# Fitting a minibinder to a bacterial gamma carbonic anhydrase family protein

How does a small protein settle against a surface where oily side chains lie beside charged and polar ones? Covering the oily groups releases water, but burying the others is costly unless they find partners. This site, spread over the helices, strands and loops of a bacterial gamma carbonic anhydrase family protein, poses that problem for a 63-residue minibinder. All structures and outcomes here are model predictions, so experiments might show something different.

Target sequence: MGAIGPDVILNKPAYVHESAWLYGKVRVEEGASIWINAVARAEHQEIVIGAYSNIQDFAMLHIGDRTPTIIGSHCSITHHCTIHGCTIGDNCLIGINATIMDGCVIGENSIIGGHTFLKEGTIIPPNSIVTGVPGKVTRTQNNFVRNRINAYMYFRNAIAYRGGDFRDWAKENMPAELMAEMQRLSGLVGE

Starting binder: SDKDDINFFAALVEVVFKYRRDGSGSLSIDEIRDEAKTVLKEKFGIDDDIDDEDVEIVLNSFF

Here is the predicted structure of the unmutated complex.
Amino acid sequence: MGAIGPDVILNKPAYVHESAWLYGKVRVEEGASIWINAVARAEHQEIVIGAYSNIQDFAMLHIGDRTPTIIGSHCSITHHCTIHGCTIGDNCLIGINATIMDGCVIGENSIIGGHTFLKEGTIIPPNSIVTGVPGKVTRTQNNFVRNRINAYMYFRNAIAYRGGDFRDWAKENMPAELMAEMQRLSGLVGE
Amino acid sequence: SDKDDINFFAALVEVVFKYRRDGSGSLSIDEIRDEAKTVLKEKFGIDDDIDDEDVEIVLNSFF
């Protein structure tokens, strides 16, 4: 179905779906998860998927001619994203079907809204919300808690999937557990 | 404030998960905004509007 090539390094990821295709110099850090039909290819640069980050269904990660693809910790690379030769800081969320081109740098705690296109070489400051085609910063906001909650949801889901539970998010205690995690993360803002 | 931003997000999340758990139909931005505003007021004591951009971001990017 999928495959993991000989150059890939798996450093205790939470879950790598069997349909994923990982080839070349790809490193997957602790607690990260790779979802259904995700693709990562690094034929001559590297791809790094940081700790507790999630690469969601149908996401495509590739390298640029001169640029690696580096994804920080606790990031969500959501459904159908194209991540191509860019650097994404910690605690970022890349919205559904967004495209991030070579040389882009996305500062920590940022949200790239769904369907955004970031043209080659775009530099996004930390704590940004970006929307549009081409993508532009529309608001400055520290999104640490929001983005970490999404990463937490996917980490739970990764553990649940590994154990054969495909309905974790339907559990009655989910809202209470999210509230508790939001409160814990709120104490970390600014660190 | 950072606390108000977190409470806005929490209200949106609560409404989205209630709707998805109950499975009763399509979510509209207006429905989510109105219910989240009610949650925000009743649960957190905040009587403010919710920005459409926030609703769209949660719907199109989170979970």

Each trial makes replacements in the reference, meaning the best binder so far, beginning with the starting design.

## Trial 1: F9→E/V13→A

In binder helix 1, F9 rests against target R146, I149 and M182, and V13 also meets M182. I need a binder at least as good as the reference. Does F9→E/V13→A clear that bar?

Prediction: No, it falls far short. No reliable bound arrangement emerges. Losing nonpolar bulk around target M182 is a plausible cause, though the two replacements cannot be judged separately.

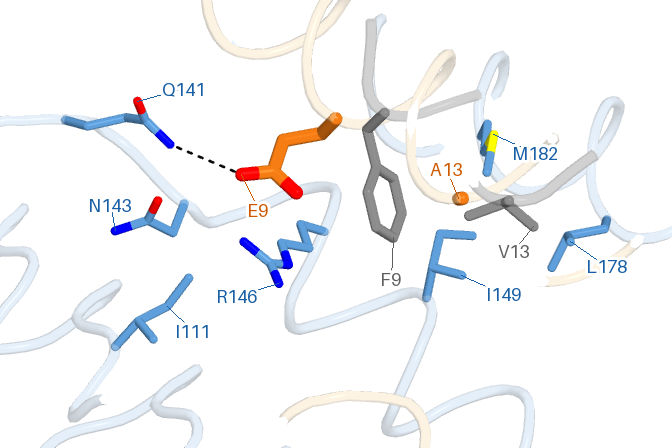
F9→E/V13→A, with old side chains in gray, new ones in orange and target residues, including R146, I149 and M182, in blue. These views use one predicted model apiece and draw its polar contacts as dashes; the discussion ignores those that don't recur across predictions.

## Trial 2: I6→W

Binder I6, in helix 1, lies against target V145 and S186. Can you tell me whether I6→W damages the interface?

Prediction: Yes, binding likely suffers greatly. The binder can no longer be placed with confidence, perhaps because the indole is too large for the space isoleucine fills.

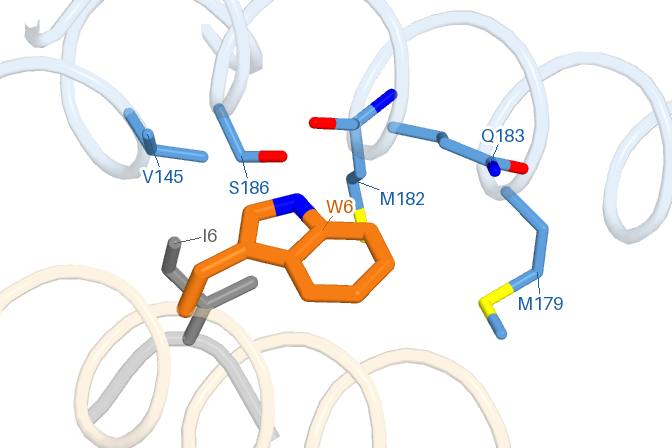
I6→W with target V145, M182 and S186.

## Trial 3: E53→N/N60→W

In binder helix 3, E53 hydrogen-bonds to target T138, while N60 grazes target I96 and G114. Could you let me know whether E53→N/N60→W is likely to hurt the interaction?

Prediction: Yes, it likely hurts. Binder W60 makes a backbone-to-backbone hydrogen bond with target I96, but N53 finds no lasting partner. Either replacement could be responsible.

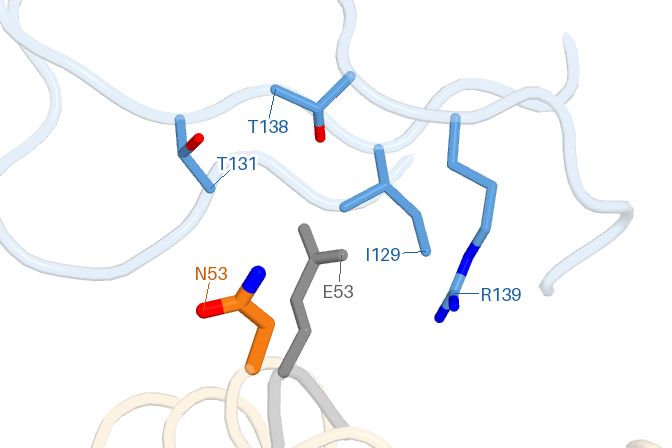
E53→N with target I129, T131, T138 and R139.

## Trial 4: E53→L

The reference still has E53 and its hydrogen bond to target T138. Is the E53→L variant at least as good?

Prediction: Yes, and it surpasses the reference by a wide margin. Binder L53 only brushes target I129, T131, T138 and R139, which hardly explains so large a gain. This partly nonpolar strand surface may prefer a side chain that sheds water easily. E53→L is carried forward.

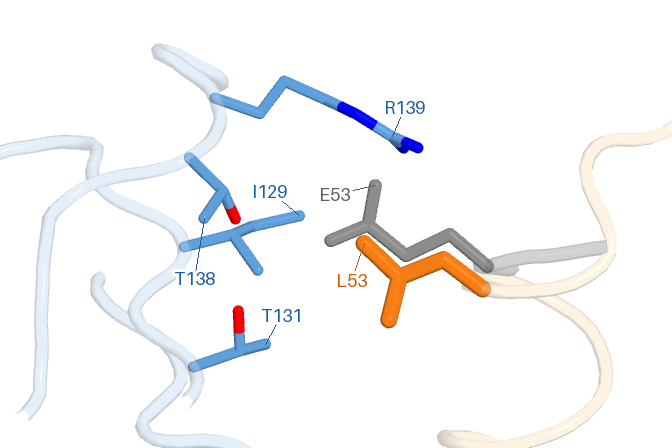
E53→L with target I129, T131, T138 and R139.

## Trial 5: D5→N/F17→E

In binder helix 1, D5 just reaches target R146, and F17 sits against target M153, M174 and L178. Does D5→N/F17→E damage the interface?

Prediction: No, it likely benefits binding. Binder N5 lies against target Q141 and hydrogen-bonds to R146 and the N142 backbone, while binder E17 keeps only a faint contact with target M174. Binder D2 now meets target V189, binder R21 bonds to the target W169 backbone, and binder V13 shifts from target M182 to L178. Binder F63 loses a backbone bond to target Y154.

An amide that both donates and accepts hydrogen bonds may suit position 5, but neither replacement can take sole credit. Both are carried forward.

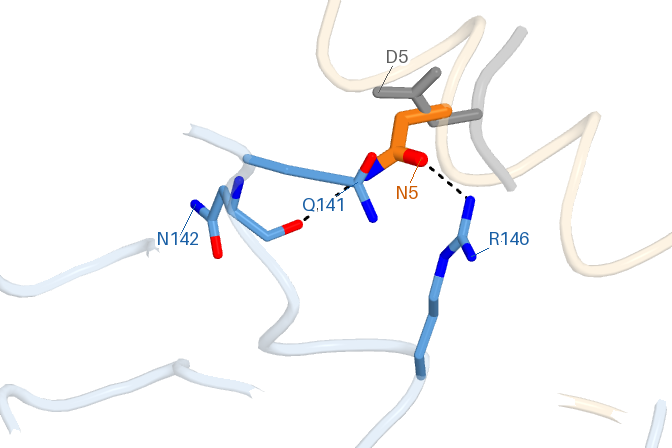
D5→N with target Q141, N142 and R146.

## Trial 6: F62→L

F62, in the binder's terminal loop, nestles among target L93, I111, R146 and N150. Is F62→L likely to hurt the interaction?

Prediction: Yes, it likely hurts badly. Of those four partners, leucine keeps only N150, and among other shifts binder S61 loses its hydrogen bond to the target I96 backbone. Leucine probably lacks the reach to span the target's strands and helix.

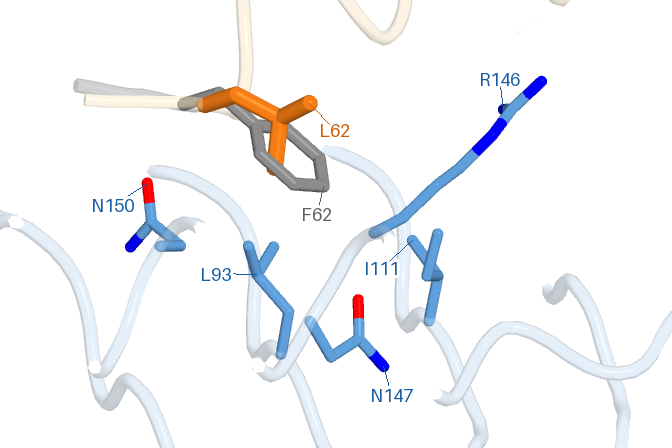
F62→L with target L93, I111, R146 and N150.

## Trial 7: I6→K

Binder I6 contacts target V145 and S186 from helix 1. Does I6→K measure up to the reference?

Prediction: No, it falls far below it. The complex has no dependable modelled structure. Lysine presumably brings a charge to a spot better suited to a compact, nonpolar group.

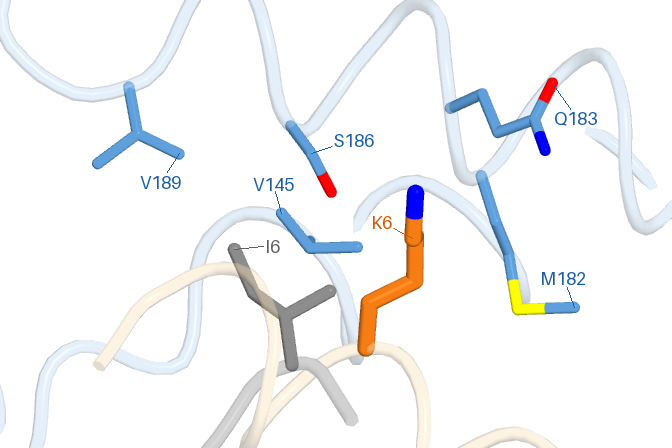
I6→K with target V145, S186 and V189.

## Trial 8: F8→W

Binder F8, in helix 1, makes only glancing contact with target R146. Would you say F8→W damages the interface?

Prediction: Yes, binding likely suffers severely. Tryptophan touches R146 just as lightly. Binder I57 gains target I129, but binder S61 loses its bond to target I96, and binder F63 loses target I149. The larger ring may act indirectly by shifting how the binder sits.

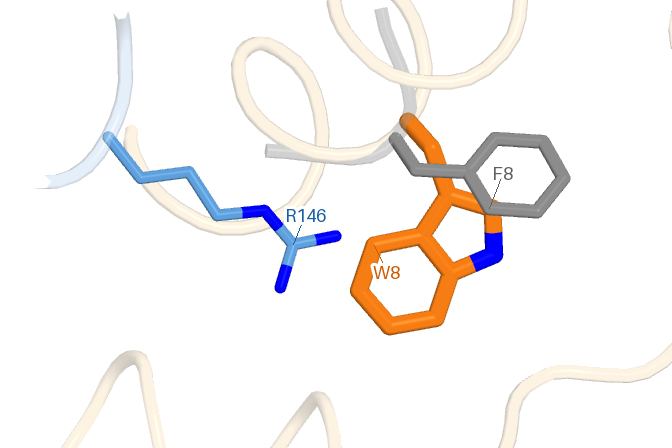
F8→W with target R146.

## Trial 9: F9→L

The ring of binder F9 lies among target R146, I149 and M182. Could you tell me whether F9→L is likely to hurt?

Prediction: Yes, it likely hurts a great deal. No trustworthy binding position is found, which suggests that nonpolar character is insufficient here without the ring's size and flat shape.

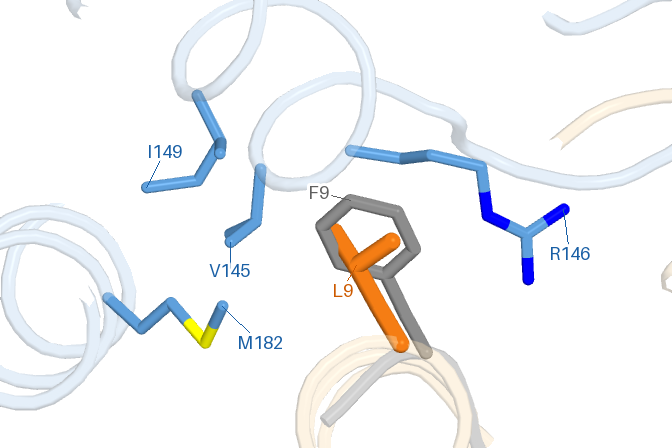
F9→L with target V145, R146, I149 and M182.

## Trial 10: D51→E/F62→Y

In the binder's loops, D51 forms a salt bridge with target R139, and F62 contacts target L93, I111, R146 and N150. Does D51→E/F62→Y clear the bar set by the reference?

Prediction: No, it falls short. Binder E51 keeps the salt bridge. Binder Y62 adds a hydrogen bond to target N147 but loses I111, and binder F63 loses target I149. The hydroxyl may displace the ring, although the longer acid could also contribute.

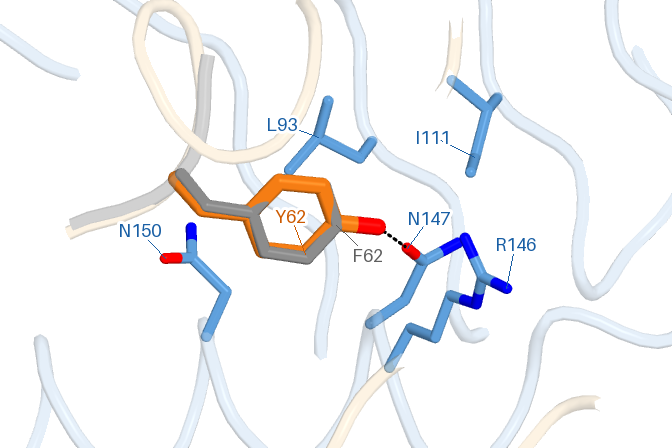
F62→Y with target L93, I111, R146, N147 and N150.

## Trial 11: D54→V

Binder D54, in helix 3, forms salt bridges with target R139 and R146. Can you say whether D54→V damages the interface?

Prediction: Yes, binding likely suffers heavily. The binder's placement becomes uncertain. Valine cannot pair with either arginine, so an electrostatic anchor is probably lost.

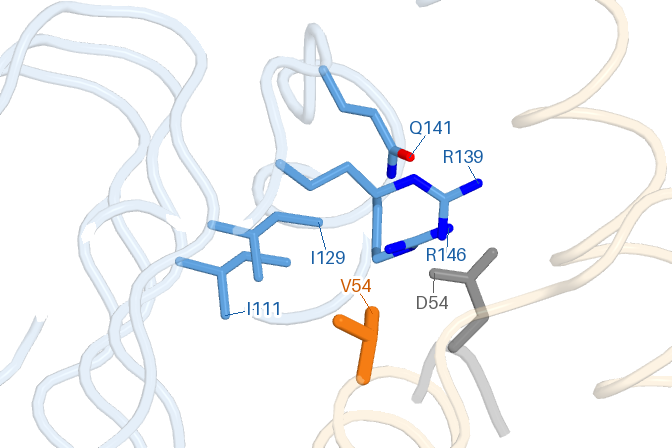
D54→V with target R139 and R146.

## Trial 12: F8→H

Binder F8 skims target R146 from helix 1. Is F8→H likely to harm the interaction?

Prediction: No, it should actually help. Histidine also only skims R146, so the contacts do not explain the gain. A smaller, more polar ring may be more comfortable at the interface's edge. F8→H is carried forward.

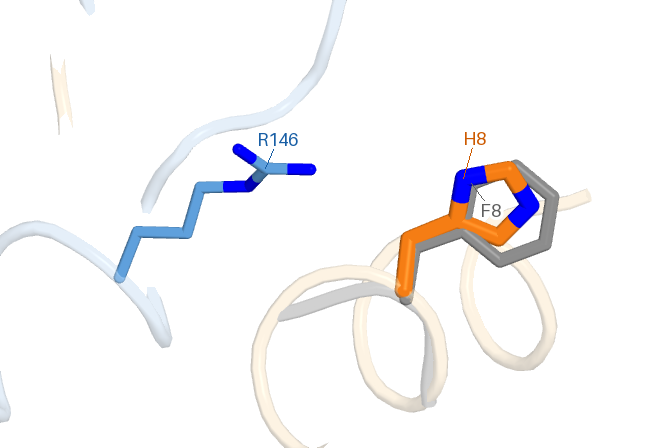
F8→H with target R146.

## Trial 13: F63→N

The binder's last residue, F63, fits among target I149, N150, M153, W169 and L178, and its backbone hydrogen-bonds to N150. Is F63→N at least as good as the reference?

Prediction: No, it is far worse. Asparagine gives up all those contacts for a backbone hydrogen bond to target H79, and contacts along binder helices 1 and 3 rearrange. A small amide seems a poor filling for this largely hydrophobic pocket.

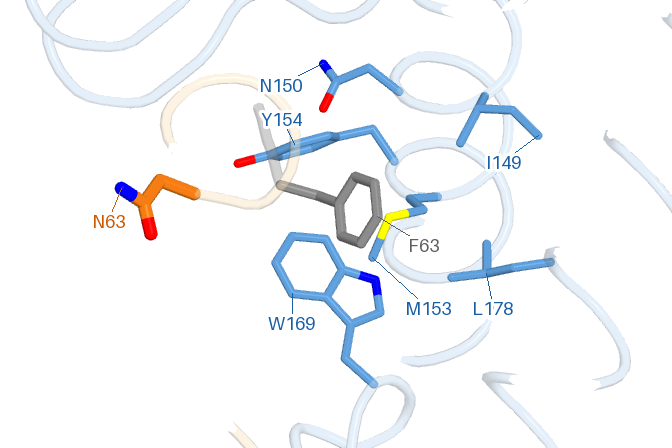
F63→N with target I149, N150, M153, W169 and L178.

## Trial 14: H8→D

Binder H8 touches target R146 only lightly. Would H8→D damage the interface?

Prediction: Yes, binding likely suffers. Despite its charge, aspartate makes no salt bridge and still only grazes R146, while binder N5 loses its hydrogen bond to target Q141. The replacement may unsettle this part of helix 1.

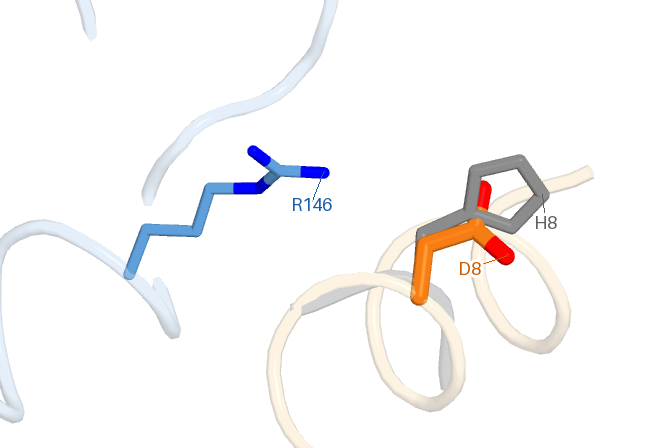
H8→D with target R146.

## Trial 15: V13→L/F63→Q

Binder V13 meets target L178 and M179, and binder F63 occupies the pocket lined by target I149, N150, M153, W169 and L178. Could you let me know whether V13→L/F63→Q is likely to hurt?

Prediction: Yes, it likely hurts severely. Binder L13 only brushes target I149, L178 and M182. Binder Q63 loses the pocket contacts and makes a backbone bond to target Y154. Loss of the ring is a plausible cause, given trial 13, but V13→L may share the blame.

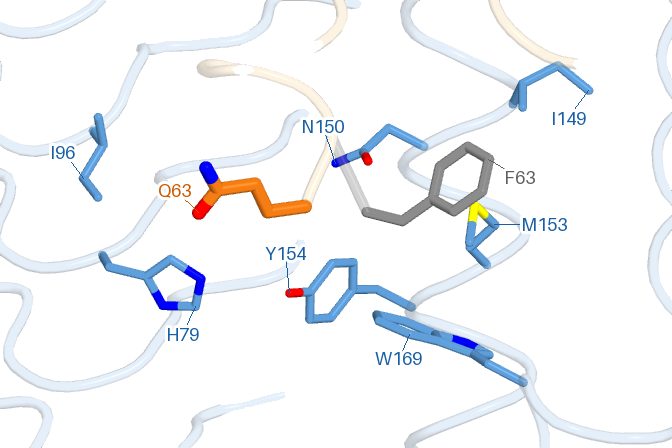
F63→Q with target I149, N150, M153, Y154 and W169.

## Trial 16: F9→L

Binder F9, now next to H8, still contacts target R146, I149 and M182. Does F9→L clear the bar in this setting?

Prediction: No, it misses by a wide margin. As in trial 9, no convincing complex forms, so the neighbouring histidine does not appear to make the ring dispensable.

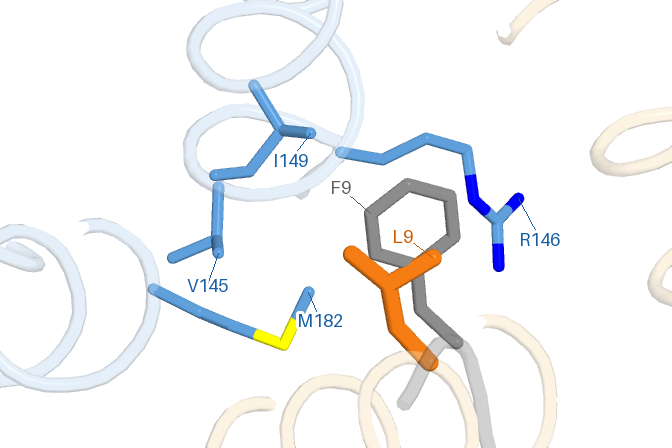
F9→L with target V145, R146, I149 and M182.

## Trial 17: F9→Y

F9→Y adds a hydroxyl to the binder ring that sits against target R146, I149 and M182. Does it damage the interface?

Prediction: Yes, binding likely suffers greatly. Tyrosine keeps all three partners, while binder S61 loses its bond to target I96 and binder I57 gains target I129. These changes hardly account for the size of the loss, which may reflect the cost of burying a hydroxyl.

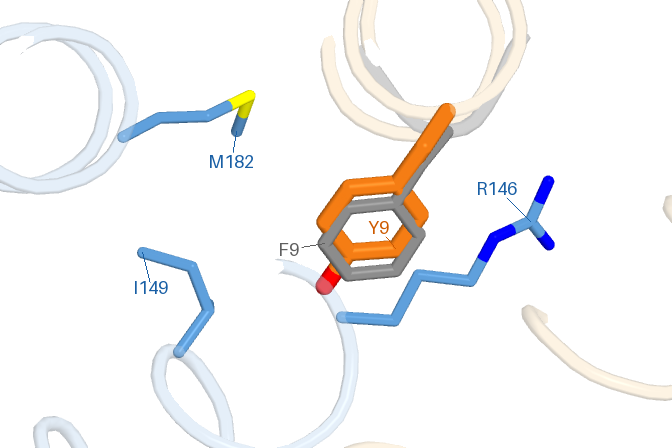
F9→Y with target R146, I149 and M182.

## Trial 18: N60→L/F63→L

Binder N60 grazes target I96 from helix 3, and binder F63 contacts target I149, N150, M153, W169 and L178. Is N60→L/F63→L likely to hurt the interaction?

Prediction: Yes, it likely hurts badly. Binder L60 still only grazes I96. Binder L63 keeps target N150 and M153, including the backbone bond, but loses I149, W169 and L178. Leucine probably underfills the pocket, though its effect is not isolated here.

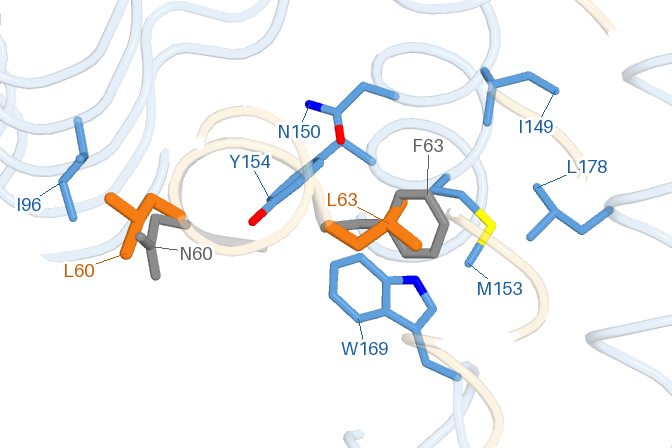
N60→L/F63→L with target I96, I149, N150, M153, W169 and L178.

## What does this target want from a binder?

The best design is that of trial 12, carrying D5→N/F8→H/F17→E/E53→L. It is predicted to bind far better than the start, through a confidently modelled interface.

Final binder: SDKDNINHFAALVEVVEKYRRDGSGSLSIDEIRDEAKTVLKEKFGIDDDIDDLDVEIVLNSFF

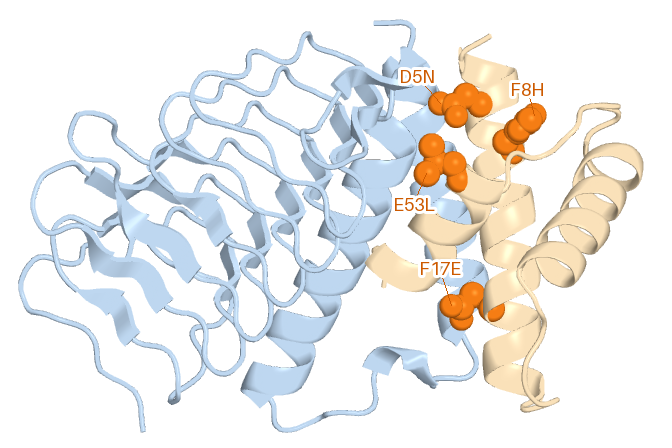
The whole final complex, with the target in pale blue, the binder in pale orange and side chains that differ from the start as orange spheres.

The predictions favor phenylalanine at binder positions 9, 62 and 63. F9 lies against target R146, I149 and M182, F62 reaches target L93 and I111, and F63 fills the pocket around target M153 and W169. They also favor a compact nonpolar isoleucine at binder position 6 and an aspartate at 54, paired with target R139 and R146.

Around this core, the favored binder residues are leucine at 53, histidine at 8, and asparagine at 5 together with glutamate at 17, a pair tested only jointly.

The predictions argue against bulk or positive charge at binder position 6, tryptophan or aspartate at 8, and loss of the acid at 54. They also argue against making any of the three core phenylalanines smaller or more polar, even when the replacement offers a new hydrogen bond.